# Fitting a nanobody to the helical face of HPr

A histidine, next to a proline at the end of a helix, marks the site this nanobody is designed to cover. The target is the phosphocarrier protein HPr from Bacillaceae. Every structure and binding outcome here is computed, and none has been measured.

The target sequence is: MIKKQFIVNKETGFARPAILLVSLAHPFASDIFLECRGKRINLKHSPKSIMDIMDLEIKPGTEIYLKAIGADEVQAIEMIKDSLIKNDYVQ

The starting nanobody is: QVQLVESGGGLVQPGGSLRLSCAASGSTADFSFMGWYRQAPGKQRELVAHINSFGLTRYADSVKGRFTISRDNAKNTVYLQMNSLKPEDTAVYYCNEDRFVVDPDDGNSLSYYDSWGQGTQVTVSS

Predicted starting complex, target first:
Amino acid sequence: MIKKQFIVNKETGFARPAILLVSLAHPFASDIFLECRGKRINLKHSPKSIMDIMDLEIKPGTEIYLKAIGADEVQAIEMIKDSLIKNDYVQ
Amino acid sequence: QVQLVESGGGLVQPGGSLRLSCAASGSTADFSFMGWYRQAPGKQRELVAHINSFGLTRYADSVKGRFTISRDNAKNTVYLQMNSLKPEDTAVYYCNEDRFVVDPDDGNSLSYYDSWGQGTQVTVSS
Repeated sequence: MIKKQFIVNKETGFARPAILLVSLAHPFASDIFLECRGKRINLKHSPKSIMDIMDLEIKPGTEIYLKAIGADEVQAIEMIKDSLIKNDYVQ
Repeated sequence: QVQLVESGGGLVQPGGSLRLSCAASGSTADFSFMGWYRQAPGKQRELVAHINSFGLTRYADSVKGRFTISRDNAKNTVYLQMNSLKPEDTAVYYCNEDRFVVDPDDGNSLSYYDSWGQGTQVTVSS
């Protein structure tokens, strides 16, 4: 199991980050979760996952956690981390 | 007004191949997930293969290594190459698109559309 904390960057809204998270989680064998304010969302249940993330109303400065459990958990977290940073969605 | 048009189903012998295609009509989406589910008589509909706008794929364990999904984003069309077909692959195959549109002026505003095709029969029988 791997868990990593991120701080959400400002001003762009969270629809595109939600789509990215769920899209990137799609091919991995691991279970991958977004945790925010005590809620846990499985990212591999698109489209429900995307809508559940939008319901969290995540704003700039919000702490989020990504958790992965499975054979490819390291690859999943590193790929998602790199993509979030590349798109300037997190600090 | 999105319509999904499937083609390529049919009758084939075990070990044979078929190629399914599914074209989505209407405007292109910002993001979508497209692919196939299948339903055999008396069974629940199950995911076969999905591909998203980034080209990332997911397969059911029962088809992994035998089926390949691919996507032409310019035509909004998805293809399923089915090789080494087995009698247990017999089902109606349904195309699906989950379409997402982000408001260009409000990055917190998201529209979602779920569309299904009418289904195409695949029968694998000696």

Numbering runs sequentially along each chain, with no antibody scheme. The histidine is the target's H26. Substitutions are always in the binder, and each mutant is compared with the parent, the best design so far.

## CDR1 and the long CDR3 loop

The binder's F33, in CDR1, rests against target S23, H26 and S46. Is F33M harmful or helpful to the complex? Neither: it is predicted to be roughly neutral, and the parent stays. Methionine keeps H26 and reaches P47, so a flexible hydrophobic chain seems able to stand in for the ring.

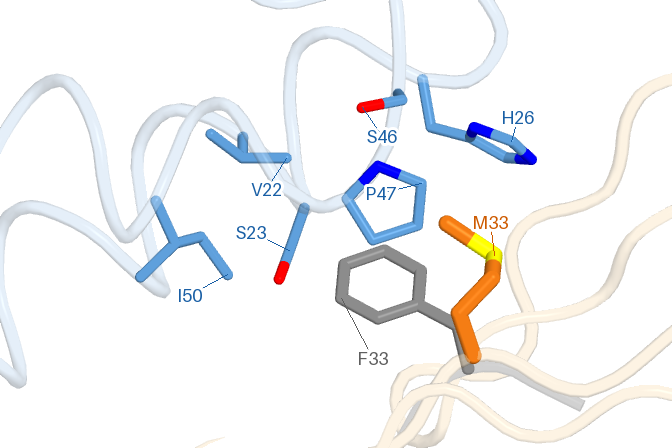
F33M near target S23, H26 and P47, with the old side chain gray, the new one orange and target residues blue. In every panel, a dashed line is a polar contact in that particular model; some don't hold up in repeat predictions, and the text doesn't count them.

D105, in CDR3, makes no lasting contact with the target. How does D105Y bind compared with the parent? It is predicted to bind more tightly, and becomes the new parent. The tyrosine makes no lasting contact either, so any effect is presumably indirect, perhaps through loop shape or the lost charge.

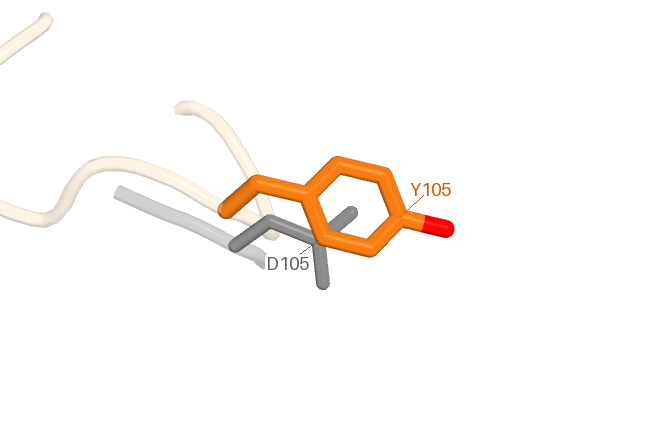
D105Y, with no target residue near enough to draw.

Also in CDR3, F100 lies against target P47 and I50, and V102 against A15 and R16. Does F100L/V102A improve affinity? No, predicted affinity drops sharply. The mutant has no reliably modelled position on the target. Shrinking both side chains probably removes too much hydrophobic surface, though their shares cannot be separated.

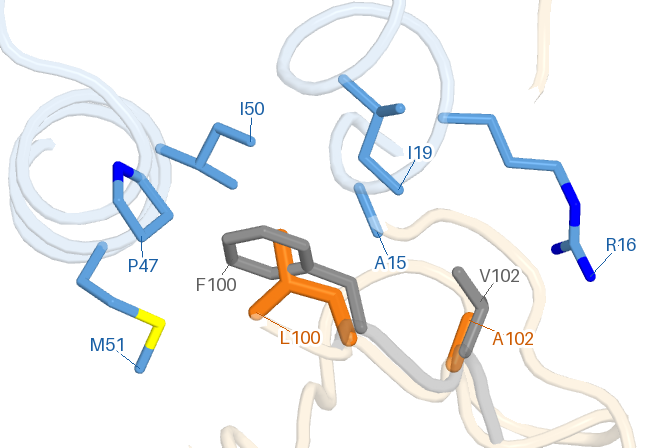
F100L/V102A, with target A15, R16, P47 and I50.

In the current parent, F33 touches target V22, S23 and H26, while L110 in CDR3 touches A15 and M54. What would you anticipate from F33T/L110M? The prediction is a steep decline. Methionine adds target I19 and I50, and binder D30 gains a salt bridge to target R16. But threonine loses hold of the target, and several CDR2 contacts vanish. New contacts in one place need not repay losses in another.

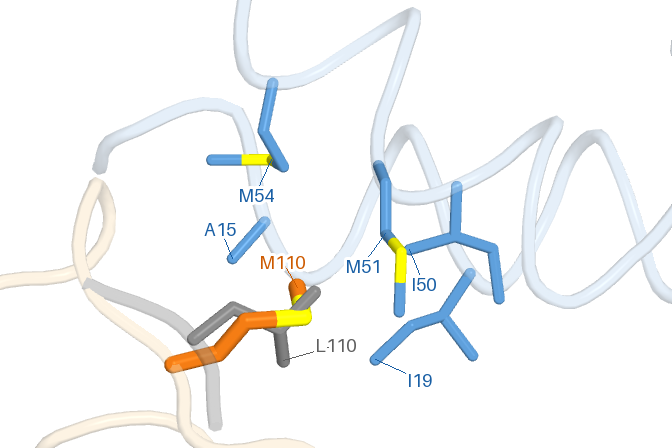
L110M, with target A15, I19, I50 and M54.

Neither T28 in CDR1 nor Y113 in CDR3 touches the target consistently. Is T28I/Y113S harmful or helpful? It is predicted to help, and both substitutions join Y105 in the parent. Neither new residue settles against the target, so contacts do not explain the gain, and neither can be credited alone.

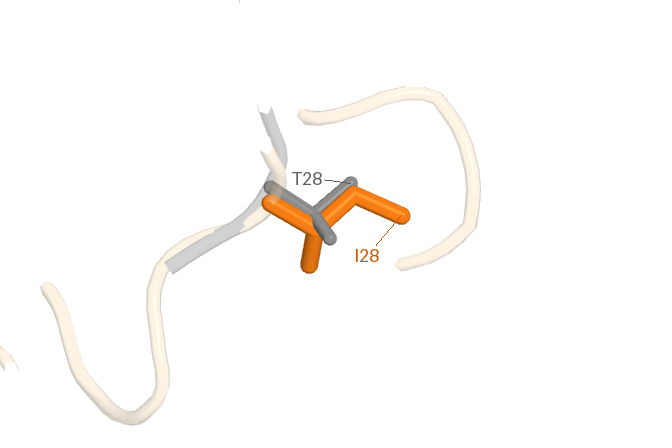
T28I, with no target residue within drawing range.

## Around the target's H26 and P27

R58, in CDR2, lies against target H26 and K44 and hydrogen-bonds to both backbones, despite sharing the lysine's positive charge. D98, in CDR3, touches target P47. How does R58Y/D98Q compare with the parent? Its modelled binding is weaker. Tyrosine keeps only the packing against H26, and glutamine just grazes S46 and P47. The lost hydrogen bonds are a plausible cause, but this pair cannot establish that.

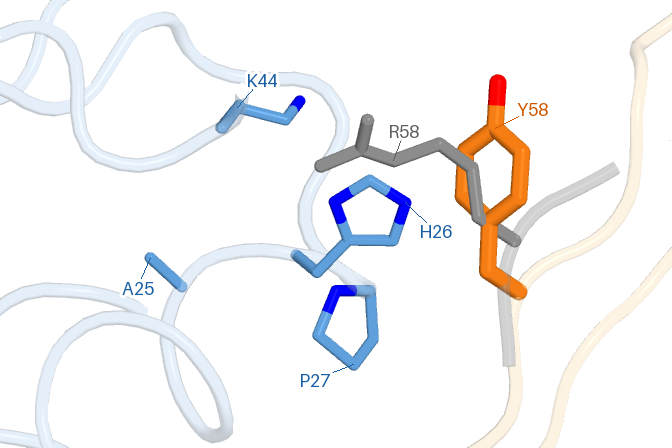
R58Y, with target H26, P27 and K44.

L56, in CDR2, covers target L24 and P27. Does L56V improve affinity? No, computed affinity falls a long way. Valine reaches only P27, and binder H50, F54 and R58 each lose an interaction. The shorter chain apparently cannot span this hydrophobic patch, which may unsettle its neighbors.

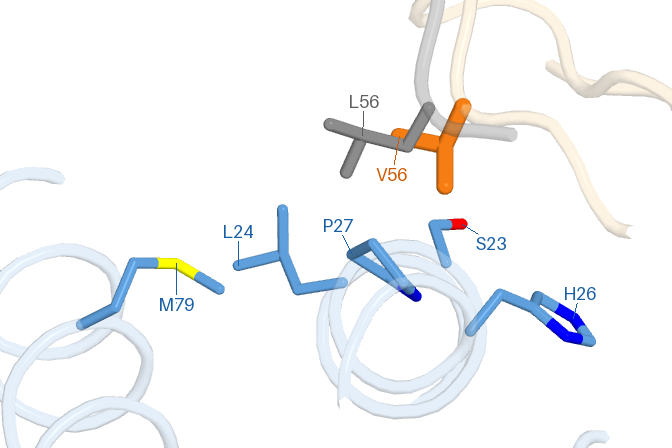
L56V, with target L24, H26 and P27.

F33 now sits against target V22, H26 and P47. What would you expect from F33T alone? A large predicted decline. Threonine makes no stable contact, binder H50 leaves target H26 and P47, and binder N52 loses its hydrogen bond. A small polar residue probably leaves a gap that methionine could fill. This substitution could by itself account for the F33T/L110M result.

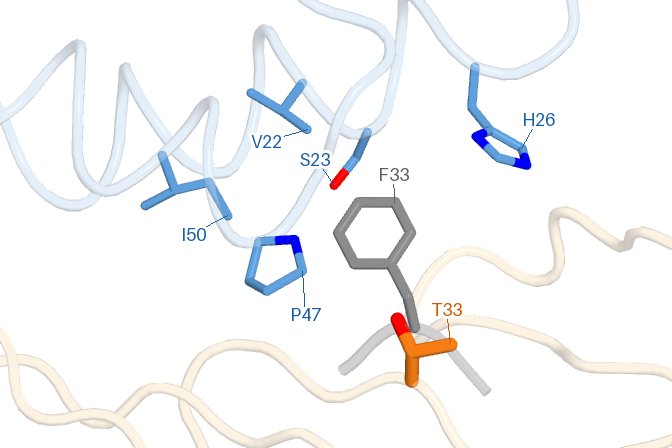
F33T, with target V22, H26 and P47.

Return to R58 and its hydrogen bonds to the backbone of target H26 and K44. Is R58Y harmful or helpful on its own? It is predicted to be harmful, much as it was alongside D98Q. The ring still touches H26 but makes neither bond. Those bonds seem worth more than relief from the nearby like charge.

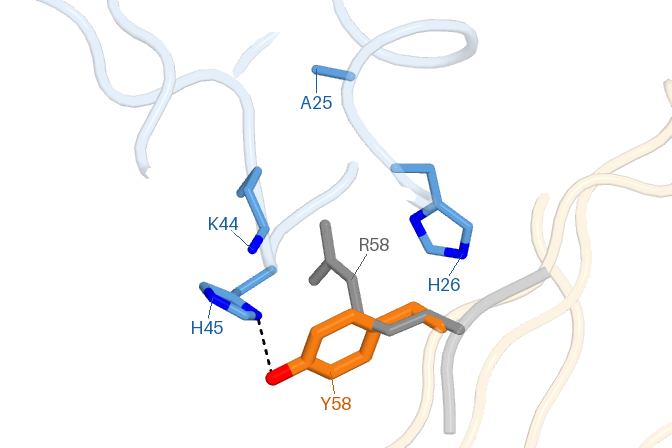
R58Y, with target A25, H26, K44 and H45.

## The target's two helices, near L20 and P47

F54, in CDR2, leans on target L20 and S23, while F100 covers P47, I50 and M51. How does F54Y/F100T bind relative to the parent? Far more weakly, in the prediction. Tyrosine preserves both of its contacts, whereas threonine gives up all three and touches I19 instead. That points toward position 100, without isolating it.

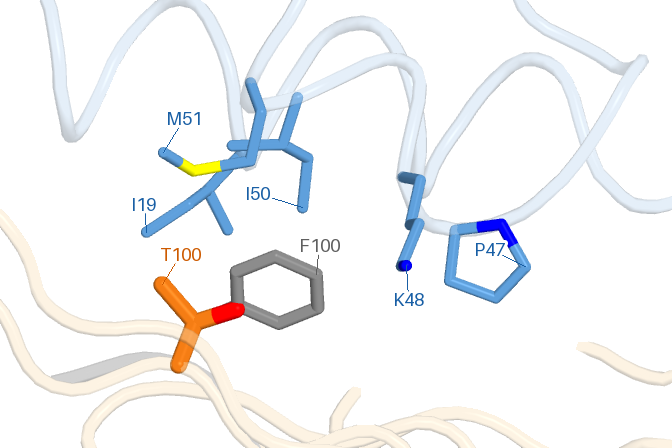
F100T, with target I19, P47, I50 and M51.

Y112, in CDR3, lies along target K48 and M51. Does Y112Q raise affinity? No, predicted affinity drops. Glutamine retains M51 but loses K48. A broad ring is probably a better partner for the hydrocarbon stretch of a lysine than a narrow polar chain is.

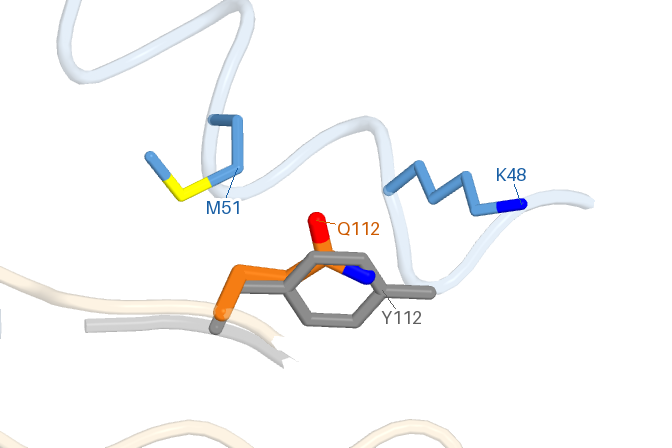
Y112Q, with target K48 and M51.

L56 spans target L24 and P27, and F100 meets P47, I50 and M51. What would you anticipate from L56I/F100Y? The computed result is a severe decline. Isoleucine keeps both partners, and tyrosine trades M51 for a hydrogen bond to the P47 backbone, but binder F33 and H50 lose contacts. Either the shifted branch or the added hydroxyl may disturb the fit.

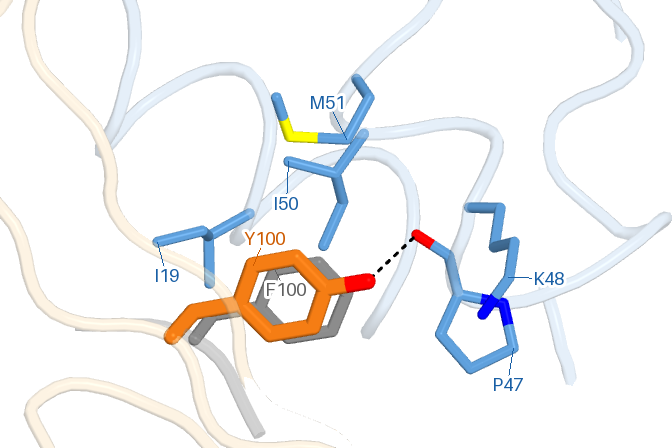
F100Y, with target P47, I50 and M51.

## The margins of the interface

I28 and Y105 both stand clear of the target. Is restoring the starting residues with I28T/Y105D harmful or helpful? Harmful, according to the prediction. The restored residues also make no lasting contact, so the cause is unclear. The result agrees with the earlier gain from D105Y, but leaves the separate role of I28 open.

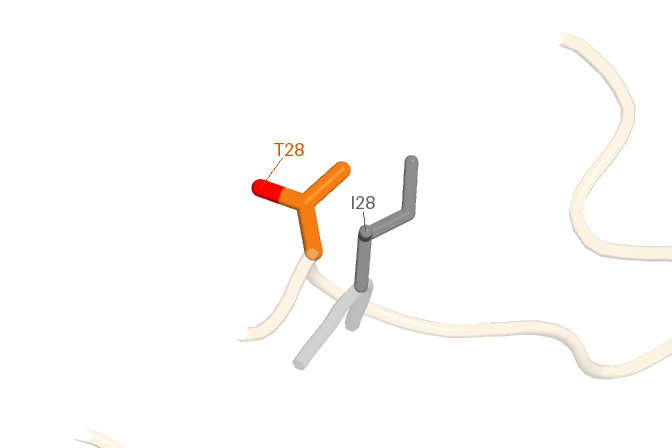
I28T, with no target residue close enough to show.

Consider L56 again, over target L24 and P27. How does L56M compare with the parent? It is expected to bind about equally well, and leucine stays. Methionine keeps both contacts and extends to target M79. Unlike valine and isoleucine, it shares leucine's lack of a branch next to the backbone, which may suit this spot.

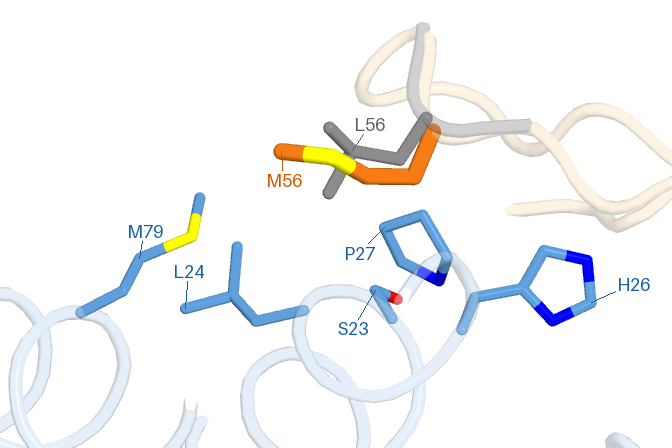
L56M, with target L24, P27 and M79.

## Along the target helix from I19 to H26

F31, in CDR1, touches target I19, and D98 touches P47. Does F31Y/D98R improve affinity? No, modelled affinity drops steeply. Tyrosine adds S23 and I50 and arginine still meets P47, but binder F33 loses target V22 and P47, and binder H50 loses P47. The larger residues may crowd their neighbors, and the charge reversal could also matter.

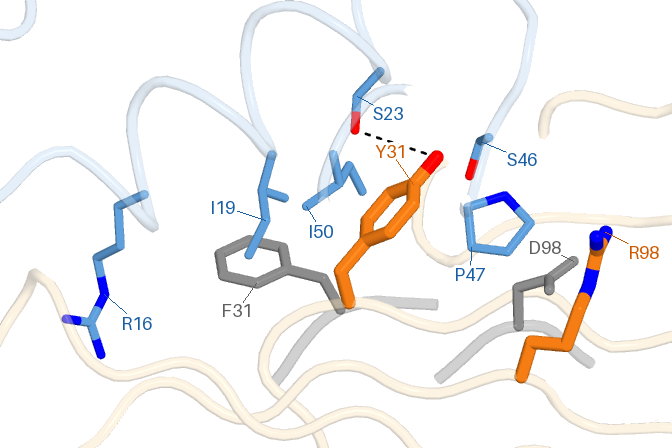
F31Y/D98R, with target I19, S23, P47 and I50.

N52, in CDR2, hydrogen-bonds to the backbone of target S23. What would you expect from N52D? A large decline is predicted. Aspartate bonds to the serine side chain instead, while binder H50, F54 and R58 each lose an interaction. Asparagine can donate a hydrogen bond to a backbone carbonyl and aspartate normally cannot, which likely explains why such similar shapes fare so differently.

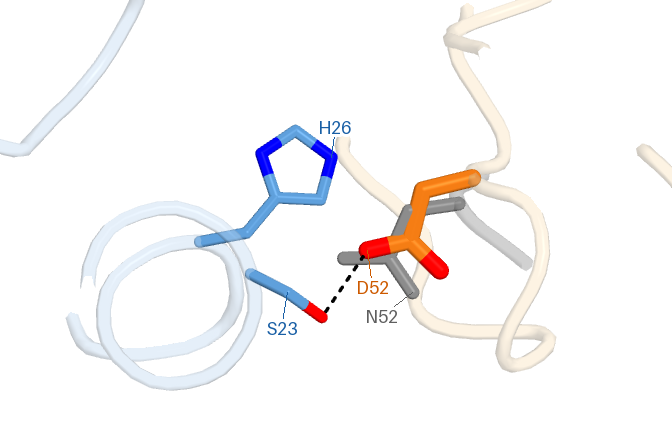
N52D, with target S23 and H26.

F33 nestles among target V22, H26 and P47. Is F33Y harmful or helpful? It is predicted to be very harmful. Tyrosine keeps H26 and P47 and hydrogen-bonds to the V22 backbone, but binder R58 loses its bond to H26 and its packing against K44. Accommodating the hydroxyl may shift the binder at a greater cost than the new bond repays.

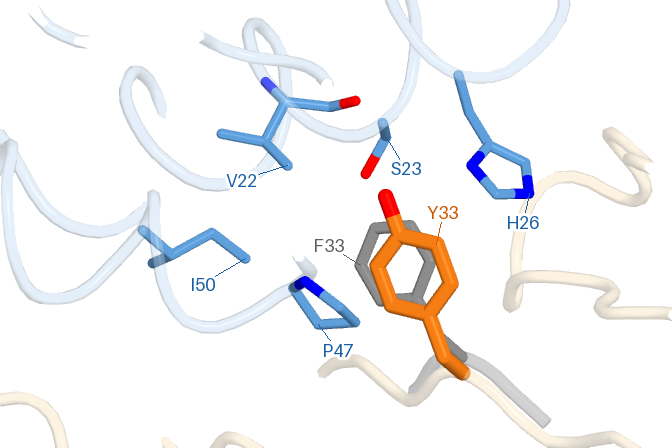
F33Y, with target V22, H26 and P47.

## What this target wants

The best design carries T28I/D105Y/Y113S. It is predicted to bind far better than the start, with a confidently modelled interface, although none of these three residues makes a lasting target contact.

Its sequence is: QVQLVESGGGLVQPGGSLRLSCAASGSIADFSFMGWYRQAPGKQRELVAHINSFGLTRYADSVKGRFTISRDNAKNTVYLQMNSLKPEDTAVYYCNEDRFVVDPYDGNSLSYSDSWGQGTQVTVSS

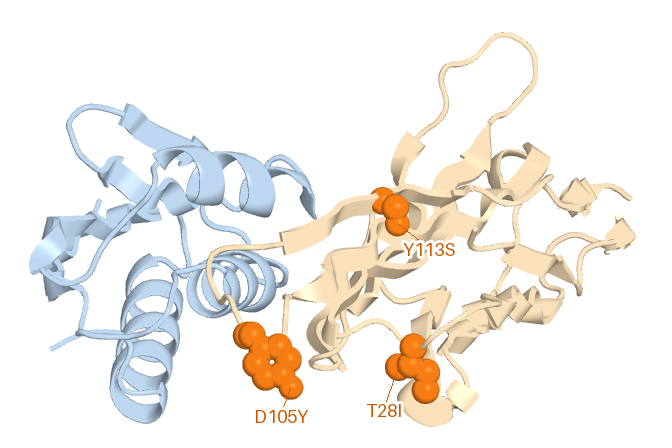
The final complex, with the target pale blue, the binder pale orange and side chains that differ from the start as orange spheres.

The predictions favor well-fitted hydrophobic side chains: phenylalanine or methionine at binder position 33 against target H26 and P47, leucine or methionine at 56 over L24 and P27, and tyrosine at 112 along K48 and M51. They also favor keeping F100 over target P47, I50 and M51, though it was only ever changed alongside another residue.

Among polar residues, they favor N52 and R58, which hydrogen-bond to the target backbone at S23, H26 and K44. Binder G107 and N108 also bond to the backbone around target F14, but were never varied.

The predictions argue against shrinking positions 33 or 56, adding a hydroxyl to F33, making 52 acidic, or giving up the hydrogen bonds of R58. They favor leaving this contact surface intact and exploring the loop positions around it.